Editing a minibinder against an AcrR family regulator

The target is a DNA-binding transcriptional regulator of the AcrR family, from Streptosporangiales.

Target sequence: MKASAADVTPSTRSARARDKLMHTAERLYAEHGFANVSIRMIGEAAGQRNKSAVQYHFSTRDELIQAILTRHAEAIERHRAPMAAALEGSGEVSLRDWIACVIVPSIEHHIELGTPSWYGRFLAQAVVEPSLREYVIQAHLRTPSFRRLEQLRPPRGQDRDPELTARNAAMTRQLIVHMSAELEADLAGGRIPAAEAERSWRRLGETLITAICGLSSALLGSA

Starting binder sequence: SSDATEIDKLIDELLALFEERQRRGRDDNDDDLESAIEKTIEKLREKSAGGFSLVQIVLSFKE

This is the structural model for those sequences.
């Protein structure tokens, strides 16, 4: 459904301009990498031919990137919050159900973004960029369901080995971020038909949940 | 639990430290501020150790 002309006010027009800059930046960063994209390129690609369009909305590049990450984290939170609440209300928390609360919301978000999309590749590049990793951390830590899920984590016996805990976490993160980026790229490039996108994302989600449960059992032992 | 409450406090502290660093600007890094950030992250890793942890997953972006 299209917005009518009456819906285009100065504050609505400013919000749409901001959204377009964020989407354009996300796409250019995903396609070319952070080092190859300037603020000027973003403004021009977003149809802002005049010099300071980006600066009206964002004082710095890092504010723009942080806004992109926050937008996606909030969208994912809208999916995760009800799942986390349902898990808490069940009274018994299995590892598999807990991991599903970690993974399924991001899968639903990728489906919601449609094909083509750029968020997965944008995130995969942001997490390897030293100056940007902390913005990714901040975006996740700010979501309320993060606190709830950490409180609901399944009990693990005496296994407090910090190195194995860190390795399990790092391997889990690698699987989630990079398998998502890979599927996103396959859809965007046509290696997987767009008509199969929803099925492909849901199948990836199930595969990740199963694999990460197995990984945790192998590295940390069963609870 | 006591650990869950302490983790919540450490998350609040870490977020506040990140916001302070952002407010000061990129080239105005204070050694005391950076040390406080590093110490808070290490406490979070320690308190969340053992078993599967979302805090550990998010903090794994730091080598």
């Amino acid at each position: 459904m299209k917005a009518s002309a009456a819906d285009v006010t100065p504050s609505t027009r400013s919000a749409r301009a901001r959204d377009k800059l964020m989407h354009t930046a996300e796409r250019l960063y995903a396609e070319h990498g952070f080092a190859n994209v300037s603020i000027r390129m973003i403004g021009e690609a977003a149809g802002q031919r005049n010099k300071s369009a980006v600066q009206y909305h964002f004082s710095t590049r890092d504010e723009l990137i942080q806004a992109i990450l926050t937008r996606h984290a909030e969208a994912i939170e809208r999916h995760r919050a009800p799942m986390a609440a349902a898990l808490e209300g069940s009274g018994e928390v299995s590892l598999r159900d807990w991991i599903a609360c970690v993974i399924v919301p991001s899968i639903e978000h990728h489906i919601e973004l449609g094909t083509p999309s750029w968020y997965g590749r944008f995130l995969a590049q942001a997490v390897v960029e030293p100056s940007l990793r902390e913005y990714v951390i901040q975006a996740h830590l700010r979501t309320p369901s993060f606190r709830r899920l950490e409180q609901l984590r399944p009990p693990r016996g005496q296994d407090r080995d910090p190195e194995l805990t860190a390795r399990n976490a790092a391997m889990t993160r690698q699987l989630i971020v990079h398998m998502s980026a890979e599927l996103e790229a396959d859809l965007a490039g046509g290696r997987i038909p767009a008509a199969e996108a929803e099925r492909s994302w849901r199948r990836l989600g199930e595969t990740l949940i199963t694999a990460i449960c197995g990984l945790s059992s192998a590295l940390l032992g069963s609870a | 639990s006591s650990d869950a409450t302490e983790i919540d406090k450490l998350i609040d502290e870490l977020l506040a430290l990140f916001e302070e660093r952002q407010r000061r600007g990129r080239d105005d890094n204070d050694d005391d501020l950076e040390s406080a950030i590093e110490k808070t992250i290490e406490k979070l890793r320690e308190k969340s150790a053992g078993g599967f942890s979302l805090v550990q997953i998010v903090l794994s972006f730091k080598e």

Every structure and binding outcome here is computed, and nothing has been measured.

Against the target, p.Ser48Gln makes for a binder of about the same predicted strength. In the binder's second helix, Ser48 hydrogen bonds through the backbone to target Arg153. The longer glutamine bonds to both Glu150 and Arg153, but binder Gly50 loses its bond to that arginine, suggesting an even trade. The starting sequence remains the working design.

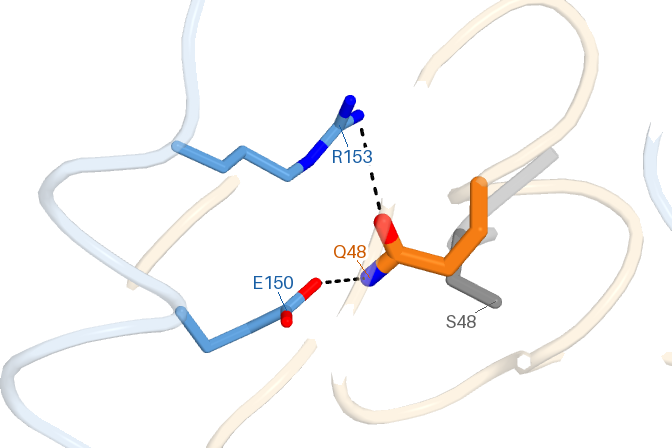
The p.Ser48Gln edit beside target Glu150 and Arg153, with the old side chain gray, the new one orange and target residues blue. The close-ups each come from a single predicted structure, whose polar contacts are dashed; only those that persist from model to model count as bonds in the text.

If the binder takes on p.Gly51Gln, its engagement with the target will likely be preserved. This loop glycine only grazes the target, whereas glutamine rests against target Arg153 and hydrogen bonds to it. Again binder Gly50 gives up its bond there, perhaps cancelling the gain, and the edit is set aside.

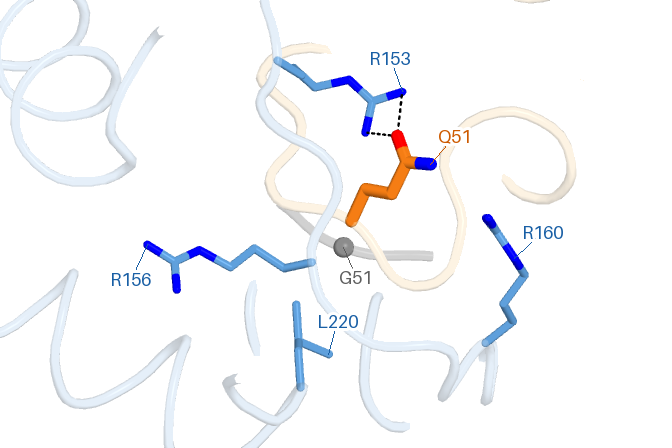
The p.Gly51Gln edit with target Arg153, Arg156, Arg160 and Leu220.

Under p.Ser60Arg, predicted binding is far worse. Ser60, in the binder's third helix, sits against target Ala170 and hydrogen bonds to Arg173. The new design has no reliable placement, so the cause is uncertain, but a long, positive side chain could crowd this spot and repel Arg173. Serine stays.

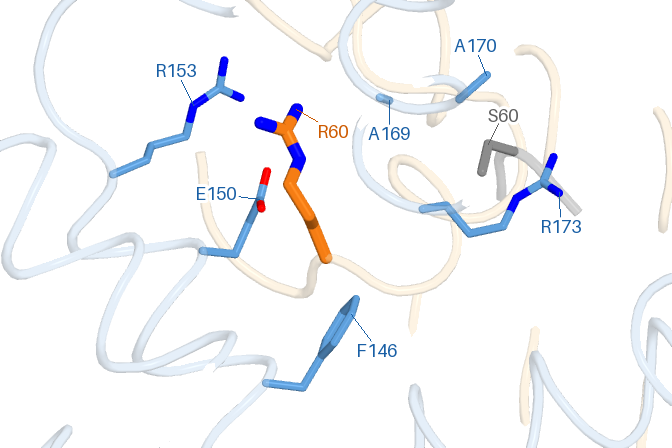
The p.Ser60Arg edit laid onto the earlier pose, with target Ala169, Ala170 and Arg173.

The p.Arg21Tyr design seems, in prediction, to bind far less strongly than the working design. Arg21, in the binder's first helix, forms a salt bridge with target Glu134. Tyrosine lacks the charge for that pairing, which may be why no convincing complex emerges. The edit is dropped.

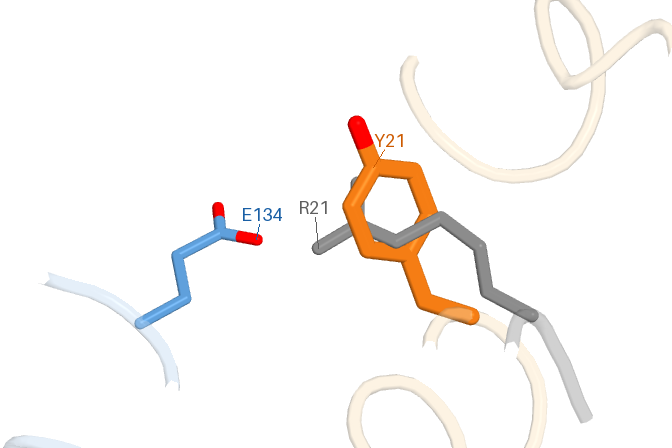
The p.Arg21Tyr edit laid onto the earlier pose, with target Glu134.

Together, p.Ala4Leu, p.Leu54Phe and p.Val55Phe make for a far worse predicted binder. Binder Ala4, in the first helix, only brushes target Gln151. In the third helix, Leu54 nestles among target Trp98, Val102, Phe146 and Leu149, while binder Val55 meets target Phe146 and Glu150. Two aromatic rings may overfill that space, but the design's position is uncertain and no single edit can be blamed. None is kept.

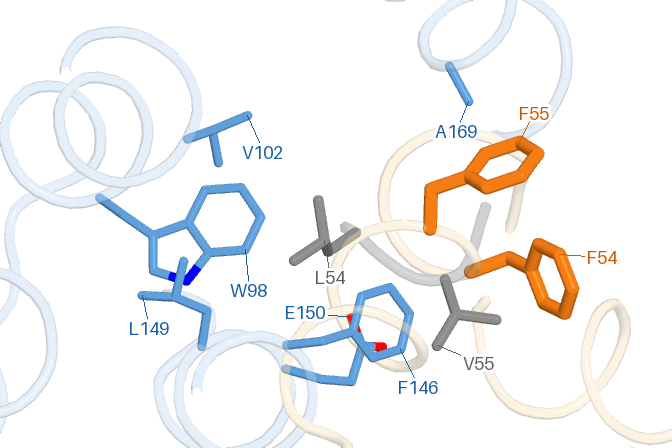
The p.Leu54Phe and p.Val55Phe edits laid onto the earlier pose, with target Trp98, Val102, Phe146 and Glu150.

If the binder takes on p.Glu19Tyr, its engagement is expected to hold. Glu19, in the first helix, forms a salt bridge with target Arg142, while tyrosine finds no lasting partner. Elsewhere, binder Ile7 gains contact with target Glu150. The bridge appears dispensable, though the working design stays as it is.

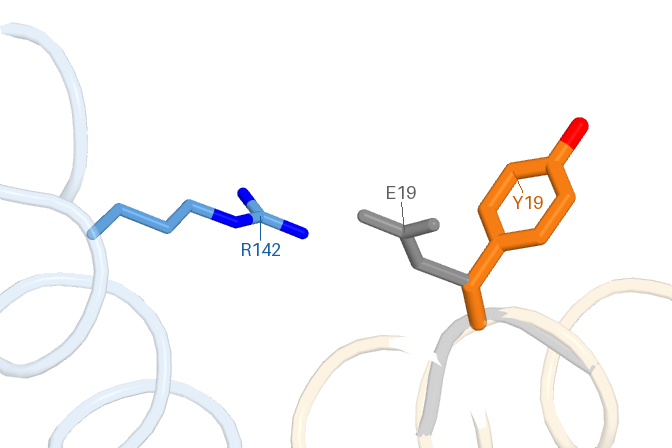
The p.Glu19Tyr edit with target Arg142.

Under p.Ile11Leu, modelled binding is essentially unaffected. Either isomer lies between the binder's first helix and target Leu141, Phe146 and Arg147, so this surface seems to accept both shapes. Binder Leu59 gains contact with target Ile137, while binder Leu15 and Glu19 lose touch with target Arg142. Isoleucine is retained.

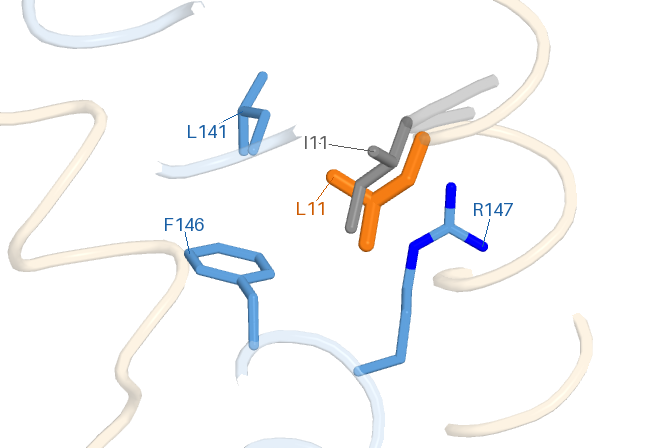
The p.Ile11Leu edit with target Leu141, Phe146 and Arg147.

The p.Gly50His design is predicted to bind about as strongly as the working design. In the binder's loop, Gly50 makes backbone hydrogen bonds to target Arg153 and Thr165. Histidine keeps only the former, and its ring adds no steady contact. The edit is not carried forward.

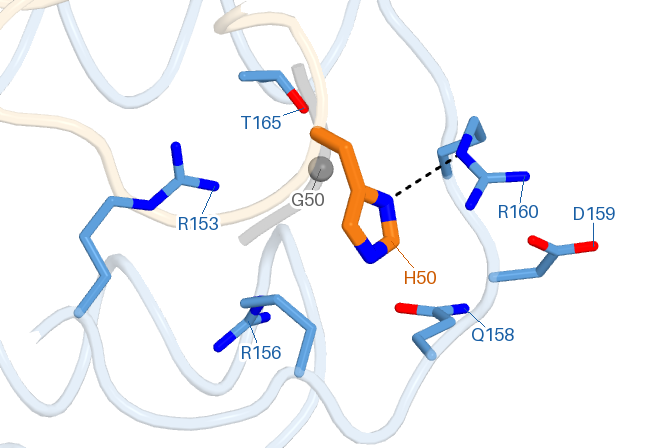
The p.Gly50His edit with target Arg153, Arg156 and Thr165.

Against the target, p.Leu54Ile makes for a better predicted binder. Isoleucine keeps leucine's contacts with target Trp98, Val102 and Phe146 and the backbone bond to Glu150, but leans on Glu150 in place of Leu149. Binder Ile7, Phe18 and Gln22 gain contacts with target Glu150, Ile137 and Glu134 respectively, although binder Ile11 and Val55 part from target Phe146. Branching closer to the backbone may seat the helices more favorably. This becomes the working design.

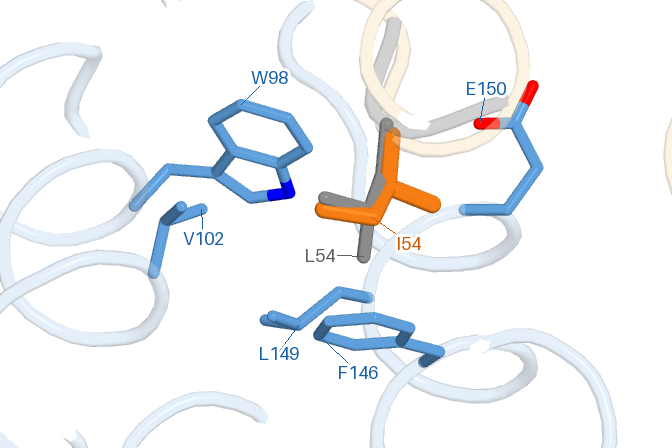
The p.Leu54Ile edit with target Trp98, Val102, Phe146, Leu149 and Glu150.

If the binder takes on p.Ser53Trp, its engagement is expected to be severely impaired. Ser53, just before the third helix, hydrogen bonds to target Glu150. Tryptophan gives that up to lie against target Arg153, and the contacts just gained by binder Ile7, Phe18 and Gln22 disappear. The small hydroxyl may help position the whole binder, and serine stays.

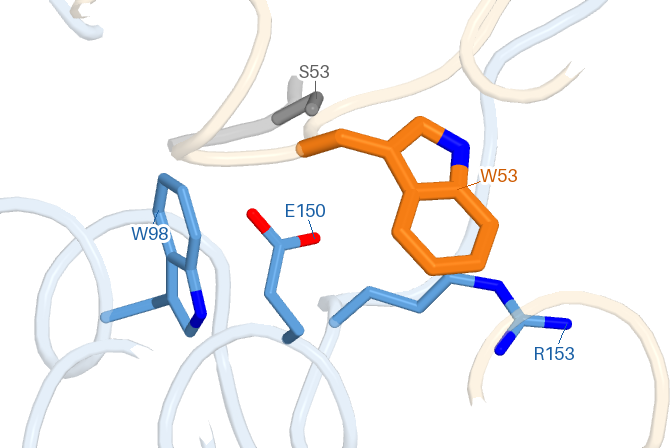
The p.Ser53Trp edit with target Trp98, Glu150 and Arg153.

Under p.Ile41Gln, computed binding is about the same. Neither side chain makes lasting contact with the target from this spot in the binder's second helix, which probably explains the indifference. The edit is left behind.

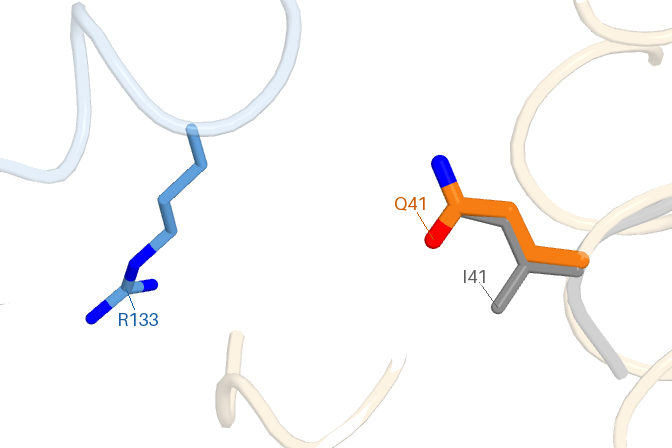
The p.Ile41Gln edit with target Arg133.

It seems from the prediction that the p.Phe61Ile design binds more strongly than the working design. In the binder's tail, Phe61 touches target Val127, Arg133, Val136, Ile137 and Arg173. Isoleucine keeps most of this but loses Ile137 and a backbone bond to Arg133. A smaller hydrophobic group may fit more comfortably, though the contacts do not explain the gain. The edit joins p.Leu54Ile in the working design.

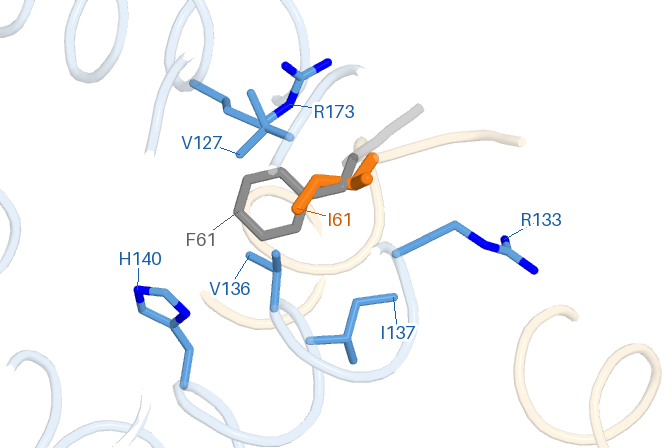
The p.Phe61Ile edit with target Val127, Arg133, Val136, Ile137 and Arg173.

Against the target, p.Phe52Pro makes for an essentially unchanged binder in prediction. From the binder's loop, Phe52 reaches target Leu95, Trp98, Ile99, Asn168, Thr172, Ile212 and Ser216. Proline retains just Leu95 and Trp98, along with the backbone bond to target Arg153, which now also bonds to binder Gly51. A stiffer loop may offset the lost burial. The working design keeps phenylalanine.

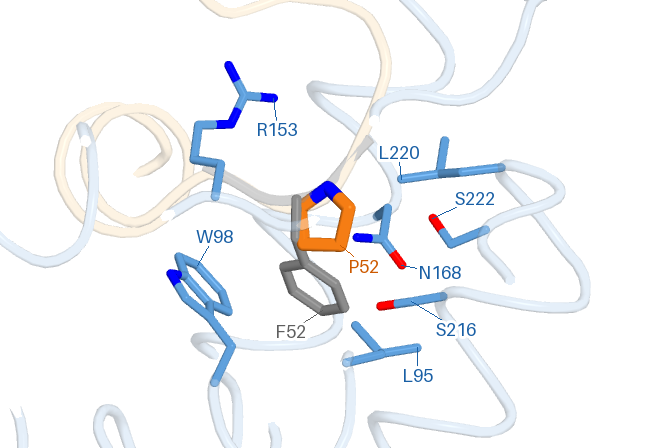
The p.Phe52Pro edit with target Leu95, Trp98, Arg153, Asn168 and Ser216.

If the binder takes on p.Leu15Lys, its predicted engagement is greatly impaired. Leu15, in the first helix, tucks against target Gln138, Leu141 and Arg142. The new design cannot be placed with confidence, but lysine would plausibly bring positive charge into a partly greasy site beside an arginine. Leucine stays.

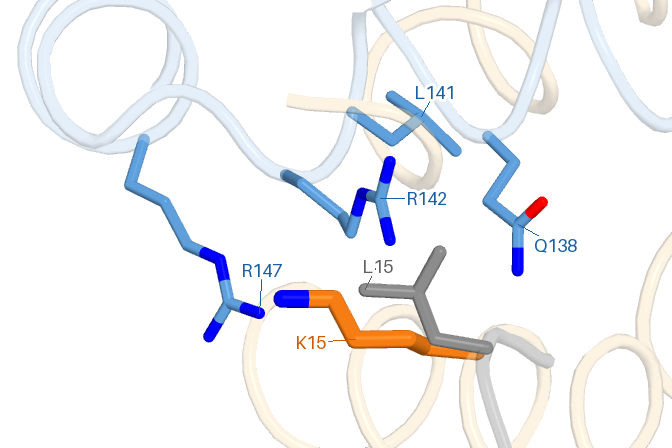
The p.Leu15Lys edit laid onto the earlier pose, with target Gln138, Leu141, Arg142 and Arg147.

Under p.Asp8Glu, p.Gly50Asp and p.Phe52Pro together, predicted binding is better. In the binder's first helix, Glu8 keeps aspartate's hydrogen bond to target Gln151 and, being longer, adds a salt bridge to Arg147. In the loop, Asp50 exchanges glycine's backbone bonds for salt bridges with target Arg153 and Arg156. Binder Pro52 again gives up much of phenylalanine's reach, but now also meets target Pro154 and Leu220. Since proline alone is neutral, matching acids to arginines plausibly helps, though neither acid is tested separately and the edits may cooperate. All three enter the working design.

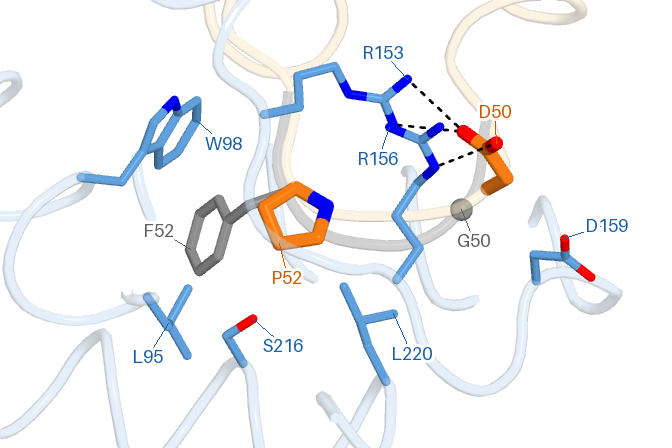
The p.Phe52Pro and p.Gly50Asp edits with target Leu95, Trp98, Arg153, Arg156 and Leu220.

The p.Pro52Ala design is predicted to bind less strongly than the working design. Alanine holds on to target Trp98 and the backbone bond to Arg153 but loses Leu95, Pro154 and Leu220, and binder Glu8 loses its bridge to target Arg147. Some hydrophobic contacts return elsewhere, apparently without compensating. Alanine may fall short because it offers neither phenylalanine's bulk nor proline's rigidity. Proline stays.

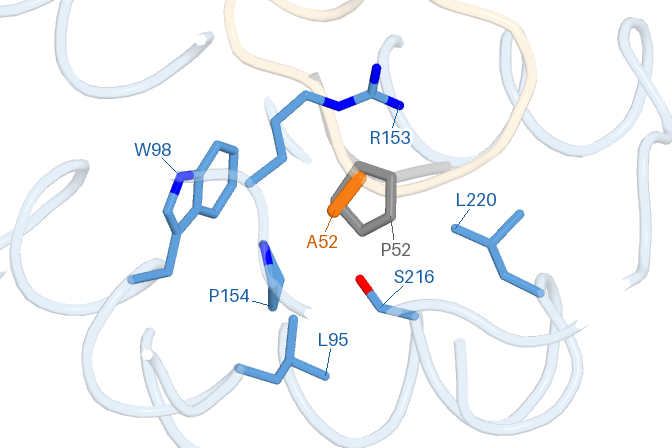
The p.Pro52Ala edit with target Leu95, Trp98, Arg153, Pro154 and Leu220.

Against the target, p.Leu15Ile makes for a far worse predicted binder. In the working design, Leu15 rests on target Gln138 and Arg142, and with isoleucine no dependable pose is found. As lysine also fares badly, this position may need leucine's shape as well as its hydrophobicity. The edit is discarded.

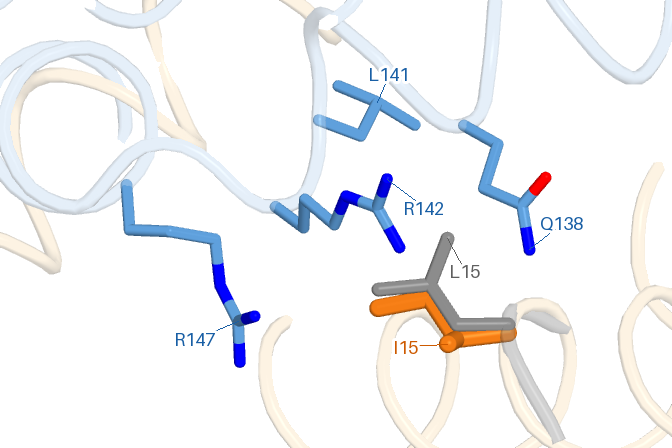
The p.Leu15Ile edit laid onto the earlier pose, with target Gln138, Leu141, Arg142 and Arg147.

The best design overall carries p.Asp8Glu, p.Gly50Asp, p.Phe52Pro, p.Leu54Ile and p.Phe61Ile. It is predicted to bind far better than the starting binder, with a confidently modelled interface.

Final binder sequence: SSDATEIEKLIDELLALFEERQRRGRDDNDDDLESAIEKTIEKLREKSADGPSIVQIVLSIKE

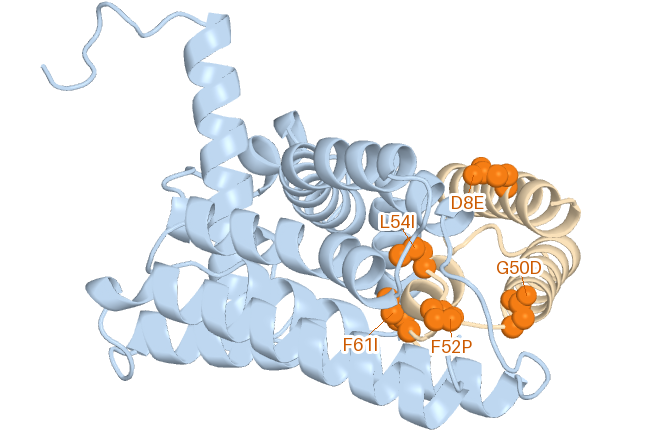
The whole final complex, with the target pale blue, the binder pale orange and side chains that differ from the start as orange spheres.

The predictions favor a binder that holds this target with its first helix, its third helix and the loops flanking the third. Along the first helix, they favor leucine at position 15 and a positive Arg21 facing target Glu134. Around the third, they favor moderately sized hydrophobic residues, with isoleucine at 54 against target Trp98 and Phe146 and at 61 against target Val127 and Val136. Small hydrogen-bonding serines suit binder positions 53 and 60, opposite target Glu150 and Arg173. Acids at binder positions 8 and 50, facing target Arg147, Arg153 and Arg156, are favored as a set with proline at 52.

On the binder, the predictions argue against lysine or isoleucine at 15, tyrosine at 21, alanine at 52, bulky replacements for Ser53 or Ser60, and the combination of leucine at 4 with phenylalanines at 54 and 55. Positions 11, 19, 41, 48 and 51 tolerate the edits tried, but offer no predicted gain from them.